# Designing a minibinder against a Kineosporia GAF domain-containing protein

A tryptophan on an edge of the target offers a broad, flat, greasy surface, the most distinctive feature of this site. It belongs to a GAF domain-containing protein from Kineosporia; GAF domains are a widespread family, many of which sense small molecules. The binder is a 67-residue minibinder built from strands followed by a helix.

Structures and binding effects here are all computed predictions; none has been measured.

Target sequence: MCLRTAQRLNSPVALVSLVDEEGQALPGVFGLAEPWLTERWTPLTHSFCQHVVTSGAPFVVTNAHDDPLVAKNLAIMDLGVIAYAGVPLLSDGRVVGALCAIDHKPRVWTDEQVAELSVLSAEVSQQLGRLLRAN

Starting binder sequence: QKVLPRFRIPDPDKNLVFFFFLFFEDGKYYVIILIIPLDGDDFSIKKYELTKKEFEEKPEELKKLQQ

In silico complex, binder last:
Amino acid sequence: MCLRTAQRLNSPVALVSLVDEEGQALPGVFGLAEPWLTERWTPLTHSFCQHVVTSGAPFVVTNAHDDPLVAKNLAIMDLGVIAYAGVPLLSDGRVVGALCAIDHKPRVWTDEQVAELSVLSAEVSQQLGRLLRAN
Amino acid sequence: QKVLPRFRIPDPDKNLVFFFFLFFEDGKYYVIILIIPLDGDDFSIKKYELTKKEFEEKPEELKKLQQ
């Protein structure tokens, strides 16, 4: 869960994000303010998680201002995303989103922290599979 | 597996938000319903097969699948 992720990563924000062609739904949120906490949706202009989906691999950013993929992303200003570590969420072997940890200041994410995100992401992916099969 | 229109439907009385993702796959119509409690970080997700008529209905009518 996002609270547990934020505690394990010692980050002010953690998200579960499901990404499509137009934006991201946020079924799990810890540490975001309004309007995002109520909306549970952003356009892709506000998503770093889209890059996890595109690559199928972890996306790790020490300082968003220095990363050419996200330096112009509106999440920097509107959500305060400066440091980001995100790992794939899977459904039926496809990457459908990301579990991520976010900091409002630059920080280096250790290999151990990224590995811990991957463990937590596998738990969320297993929960997705269980919920969808229960129908 | 093409994701067609998404519908966001808030339910303020239950402090929930619903997302409905409609799609057509293998000759059948489906909806995925994502249910997000706003006072927590847990969520529920369900998949239902729809008739063509249900697939064409208003999002508010699809909310009945959660009763």

The tryptophan is the target's Trp41. In the starting model, the binder's Arg6 and Phe19 both lie against it. Next to it, target Glu39 forms a salt bridge with binder Arg8, which also hydrogen-bonds to the target backbone at Thr38 and Glu39. Further along, the surface turns greasy: binder Leu34 and Ile36 cover target Pro27, Phe43 covers Pro27 and Leu128, and Ile45 sits among Leu128, Leu131 and Leu132. Binder Leu38 rests on Thr38 and Arg40, while the backbone of Lys47 hydrogen-bonds to Asn135 near the target's C-terminus.

Each mutant below is compared with the reference, meaning the best design up to that point. The starting design is the first reference.

## 1. Leu34Met

The mutation Leu34Met changes a residue on the binder's third strand, in the greasy part of the interface. The modelled interaction gets much weaker, so the reference keeps Leu34. In the reference, Leu34 lies against target Pro27. Met34 keeps that contact and adds one with target Leu18, so the contact pattern does not explain the loss. Both side chains are hydrophobic and similar in size, yet the prediction separates them sharply.

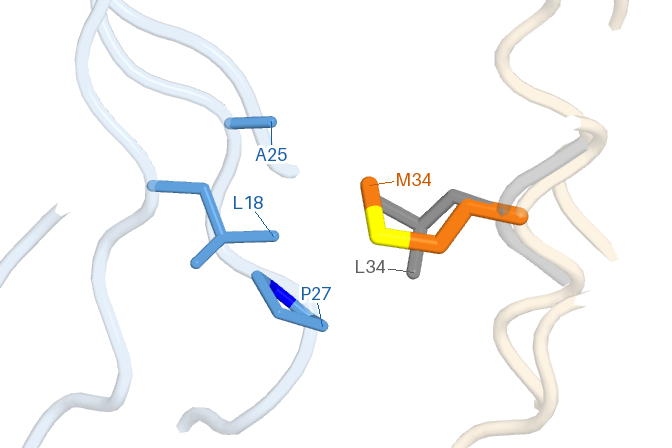
Leu34Met, with the old side chain in gray, the new one in orange and target residues Leu18, Ala25 and Pro27 in blue. In every panel, a dashed line is a polar contact in that particular model; some don't hold up in repeat predictions, and the text doesn't count them.

## 2. Asp42Val

Asp42Val swaps a charged loop residue for a hydrophobic one, just before Phe43. Predicted affinity stays about level, and Asp42 remains in the reference. Asp42 only grazes target Pro27 and Gln127, and Val42 has no lasting contact at all. Elsewhere in the mutant's model, binder Val3 rests on target Glu21 and binder Asp41 hydrogen-bonds to the backbone of target Met1. The small effect probably reflects how little the original side chain touches the target.

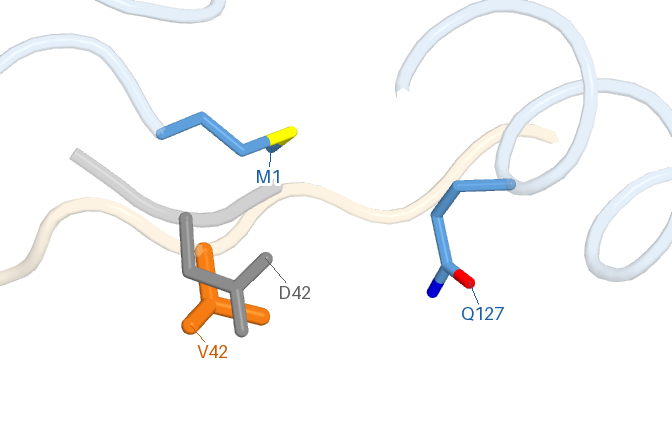
Asp42Val, shown with target residues Met1 and Gln127.

## 3. Gly40Val

Gly40Val puts a hydrophobic side chain on a loop position that had none. The mutant is expected neither to help nor to hurt noticeably, and the reference is still the starting design. Gly40 has only a marginal contact with target Arg40, and Val40 makes no steady one. The neighbouring binder residue Asp41 gains a hydrogen bond to the backbone of target Met1, with no clear benefit in the prediction. The added side chain apparently finds no target surface to cover.

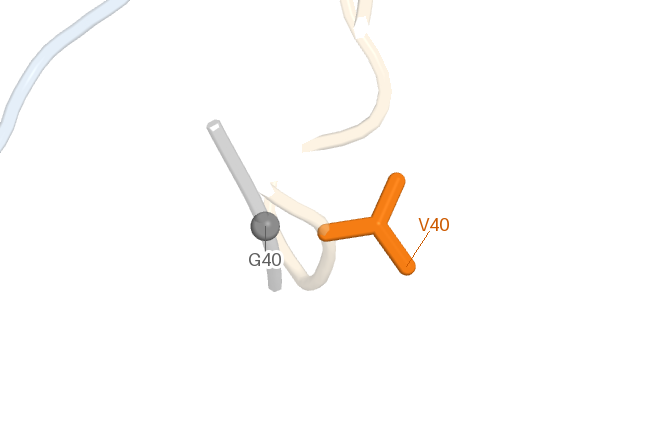
Gly40Val, with no target residue close enough to be drawn.

## 4. Pro5Phe

In Pro5Phe, a large aromatic side chain replaces proline on the binder's first strand, right before Arg6. This mutation is expected to help: predicted affinity increases, and Pro5Phe is carried into the reference. Neither Pro5 nor Phe5 has a steady contact with the target. The visible difference is next door, where binder Arg6 now also lies against target Glu22. Any benefit is therefore probably indirect, perhaps through the neighbouring arginine, whose positive charge suits a nearby glutamate.

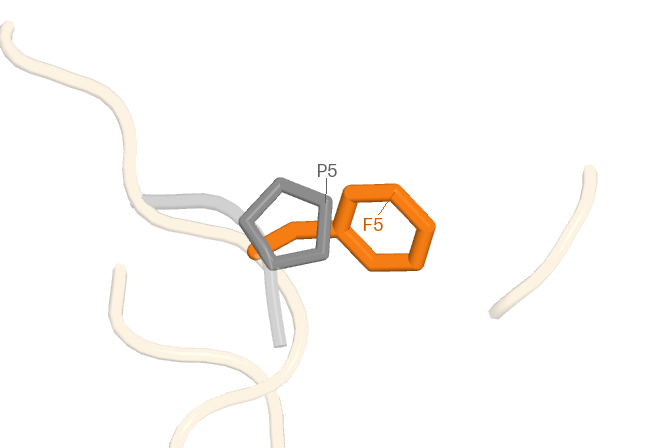
Pro5Phe, with no target residue close enough to be drawn.

## 5. Phe43Trp

Phe43Trp exchanges one aromatic residue for a larger one in the loop that leads into the fourth strand. The modelled interaction gets stronger, and the reference now carries Pro5Phe/Phe43Trp. Phe43 covers target Pro27 and Leu128, and Trp43 covers the same pair. The mutant's model also shows binder Phe21 against target Trp41 and binder Leu34 against target Leu18. A likely reason is size: tryptophan offers more aromatic surface to a proline and a leucine.

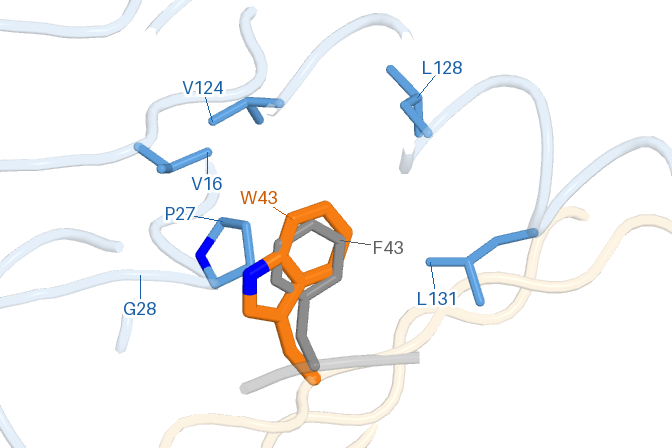
Phe43Trp, shown with target residues Val16, Pro27, Gly28, Val124, Leu128 and Leu131.

## 6. Val17Ser

Val17Ser replaces a hydrophobic residue on the second strand with a small polar one. Predicted affinity decreases by a large margin, and Val17 stays. In the reference, Val17 lies along target Arg40; Ser17 has no steady contact. The damage also appears at binder Arg8, which loses its salt bridge and its other contacts with target Glu39. Serine is smaller and more polar than valine, so it probably cannot cover the arginine's side chain in the same way. Whether that loss causes the change at Arg8 is not clear from the models.

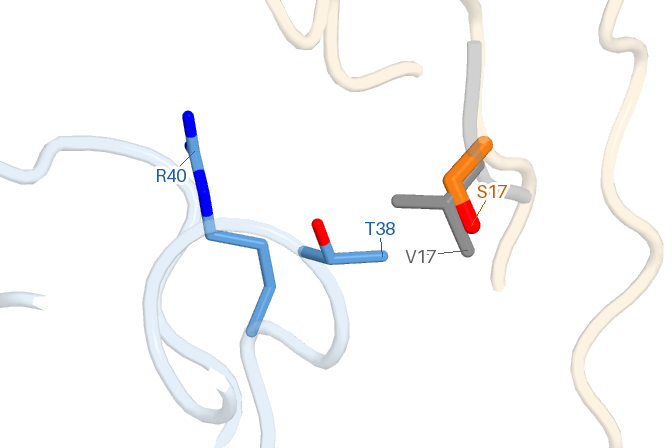
Val17Ser, shown with target residues Thr38 and Arg40.

## 7. Ile36Leu

Ile36Leu is a conservative mutation on the third strand: the two side chains have the same atoms, branched differently. Even so, the mutant is expected to hurt binding, and Ile36 is retained. Both residues lie against target Pro27 and Arg40. The mutant even gains a hydrogen bond from the backbone of binder Pro37 to target Arg40. The contacts listed offer no explanation, though a difference in side-chain shape could matter on a surface this closely covered.

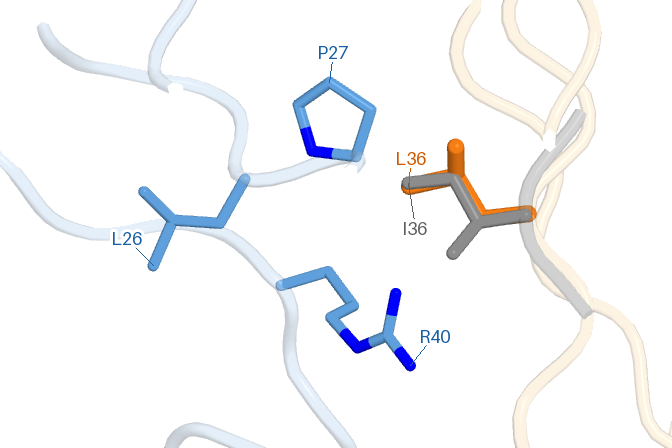
Ile36Leu, shown with target residues Leu26, Pro27 and Arg40.

## 8. Lys47Asn

With Lys47Asn, a long, positively charged side chain on the fourth strand becomes a short, neutral one. The modelled interaction gets weaker, so Lys47 stays in the reference. There, Lys47 makes only slight contact with target Leu132 and Asn135. The mutant looks better on paper, because the backbone of Asn47 forms a hydrogen bond to target Asn135. That gain does not rescue the prediction, and the contacts leave the drop unexplained.

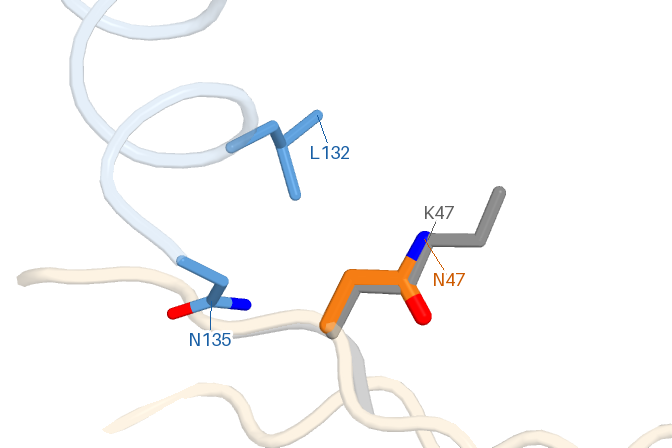
Lys47Asn, shown with target residues Leu132 and Asn135.

## 9. Ile45Phe

Ile45Phe places an aromatic ring on the fourth strand, where the binder meets a cluster of target leucines. Predicted affinity falls steeply, and the reference keeps Ile45. Isoleucine and phenylalanine touch the same three target residues, Leu128, Leu131 and Leu132, so no contact is visibly lost. Phenylalanine is bulkier, and it may fit less comfortably into a space that isoleucine already fills.

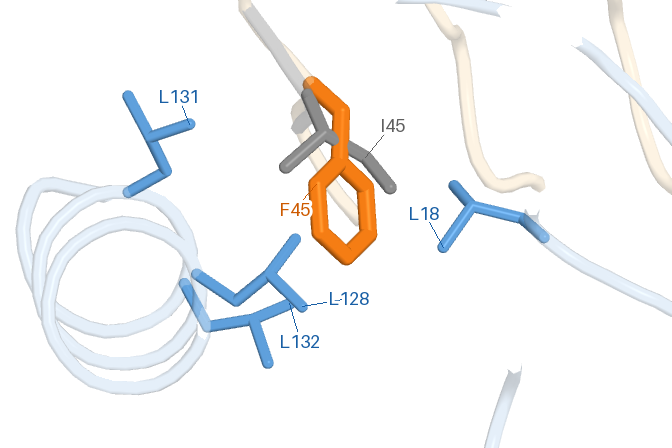
Ile45Phe, shown with target residues Leu18, Leu128, Leu131 and Leu132.

## 10. Gln1Met

Gln1Met changes the binder's first residue, in a loop, from polar to hydrophobic. It is expected to help, and the reference becomes Pro5Phe/Phe43Trp/Gln1Met. The local picture hardly moves: Gln1 and Met1 each make only a faint contact with target Arg94. No new contact accounts for the gain, so its origin remains open.

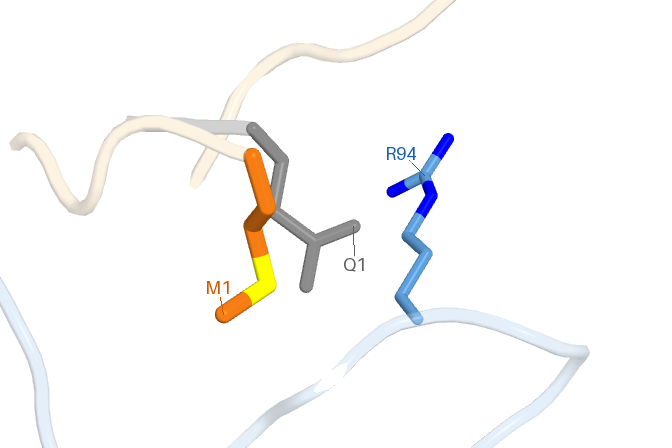
Gln1Met, shown with target residue Arg94.

## 11. Ser44Thr

Ser44Thr adds a single methyl group at the start of the fourth strand, between Trp43 and Ile45. Predicted affinity is essentially unchanged, and Ser44 stays. Serine and threonine both brush target Leu131 without settling against it. The two are alike in polarity and close in size, which fits the flat result.

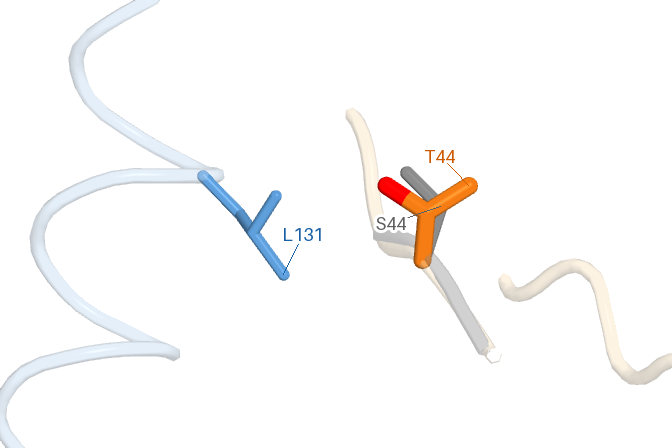
Ser44Thr, shown with target residue Leu131.

## 12. Asp42Glu

Asp42Glu lengthens an acidic side chain in the loop before Trp43 while keeping its charge. The mutant comes out on a par with the reference, which keeps Asp42. Neither the aspartate nor the longer glutamate has a steady partner on the target. As with valine at this position, the side chain seems to matter little because it lies outside the main contacts.

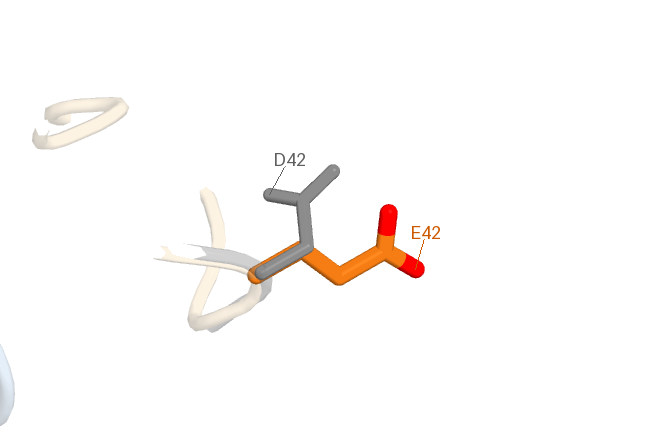
Asp42Glu, with no target residue close enough to be drawn.

## 13. Phe21Trp

Phe21Trp enlarges an aromatic residue on the second strand. The modelled interaction is neither clearly stronger nor clearly weaker, and Phe21 stays. The contacts, however, are reshuffled. Phe21 rests on target Trp41, whereas Trp21 hydrogen-bonds to target Asp20 and lies against Ala25, which binder Phe19 now touches too. In exchange, binder Arg6 leaves Trp41, Arg8 loses its hydrogen bond to the backbone of Thr38, and Leu34 leaves Leu18. Gains and losses may roughly cancel.

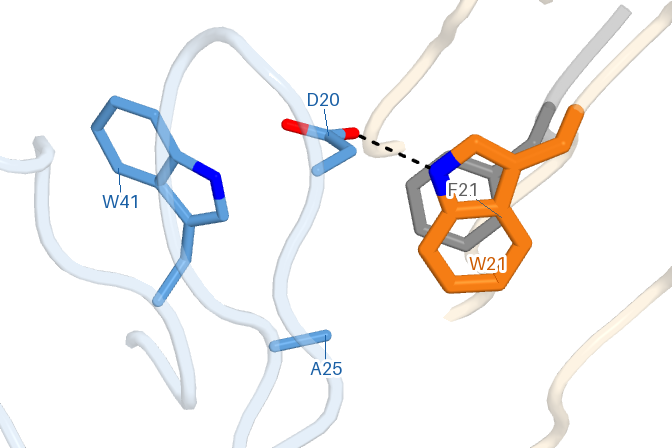
Phe21Trp, shown with target residues Asp20, Ala25 and Trp41.

## 14. Glu60Lys

Glu60Lys reverses a charge on the binder's helix. The prediction barely responds, and Glu60 is kept. Neither side chain has a steady contact with the target, which is probably why even a reversed charge has so little effect here.

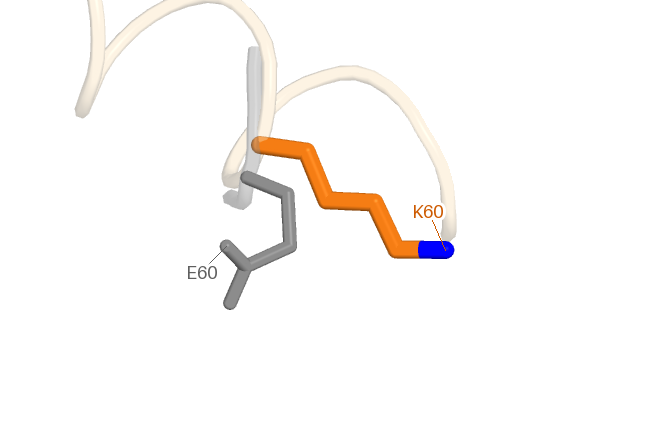
Glu60Lys, with no target residue close enough to be drawn.

## 15. Arg8Glu

Arg8Glu also reverses a charge, this time on the first strand, facing target Glu39. The mutant is expected to hurt binding badly, and Arg8 remains. In the reference, Arg8 forms a salt bridge with Glu39 and hydrogen-bonds to the backbone of Thr38 and Glu39. For the mutant, the modelling yields no placement reliable enough to read contacts from. The likely problem is charge: a glutamate here would face another glutamate, replacing attraction with repulsion.

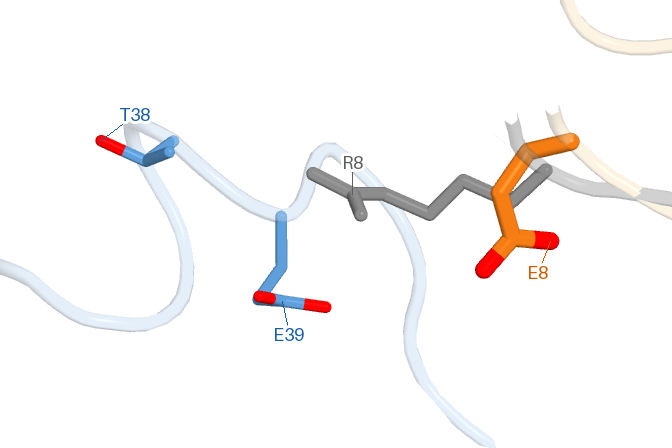
Arg8Glu, with the mutant laid onto the earlier design's pose and target residues Thr38 and Glu39 shown.

## 16. Ile36Trp

Ile36Trp puts a much larger aromatic side chain on the third strand, over target Pro27 and Arg40. Predicted affinity drops heavily, and Ile36 stays. The model gives no dependable position for this mutant, so its contacts cannot be compared with those of isoleucine. Tryptophan's bulk is a plausible cause, since the position already lies close against the target.

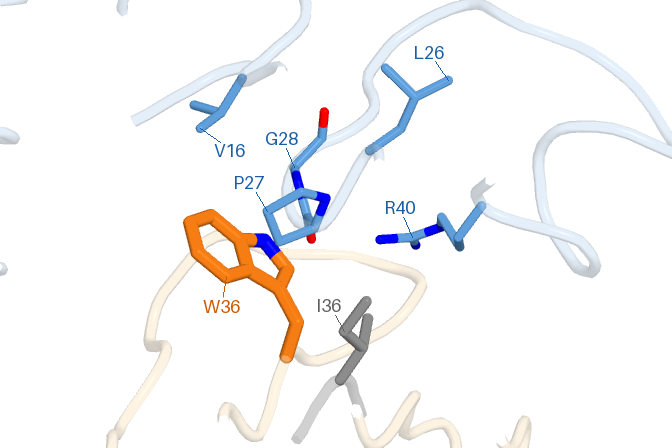
Ile36Trp, shown with target residues Val16, Leu26, Pro27, Gly28 and Arg40.

## The best design

The best design is the reference carrying Pro5Phe/Phe43Trp/Gln1Met. Its modelled interaction is far stronger than that of the starting design.

Final binder sequence: MKVLFRFRIPDPDKNLVFFFFLFFEDGKYYVIILIIPLDGDDWSIKKYELTKKEFEEKPEELKKLQQ

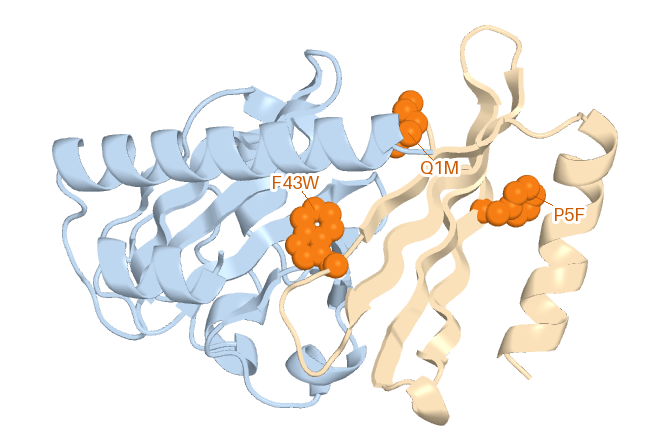
The whole final complex, with the target in pale blue, the binder in pale orange and the side chains that differ from the start as orange spheres.

## What this target wants from a binder

The predictions favor a binder that treats the site as two linked regions. Around target Glu39 and Trp41, they favor a positive charge at binder position 8, paired with Glu39; a glutamate there is strongly disfavored. Beside it, a hydrophobic residue at position 17 suits Arg40 better than serine does. Aromatic residues at 19 and 21 cover Trp41, and position 21 accepts either phenylalanine or tryptophan.

Over Pro27 and the target's leucines, the predictions favor hydrophobic side chains of particular shape and size: leucine at 34, isoleucine at 36 and 45, and tryptophan at 43. More bulk helps at 43 but hurts at 36 and 45, so "bigger and greasier" is not a general rule. Even close substitutes, such as methionine at 34 or leucine at 36, are predicted to cost affinity.

Phenylalanine at 5 and methionine at 1 each help when introduced alone, though neither gains a steady contact of its own, so the reasons remain uncertain. Lysine is preferred over asparagine at 47, also without a clear explanation. The substitutions tried at 40, 42, 44 and 60 change little, which makes these positions poor places to look for large gains.

Finally, an extra hydrogen bond in a model is not enough to recommend a mutation: Lys47Asn and Ile36Leu each gain one and are still predicted to bind less well.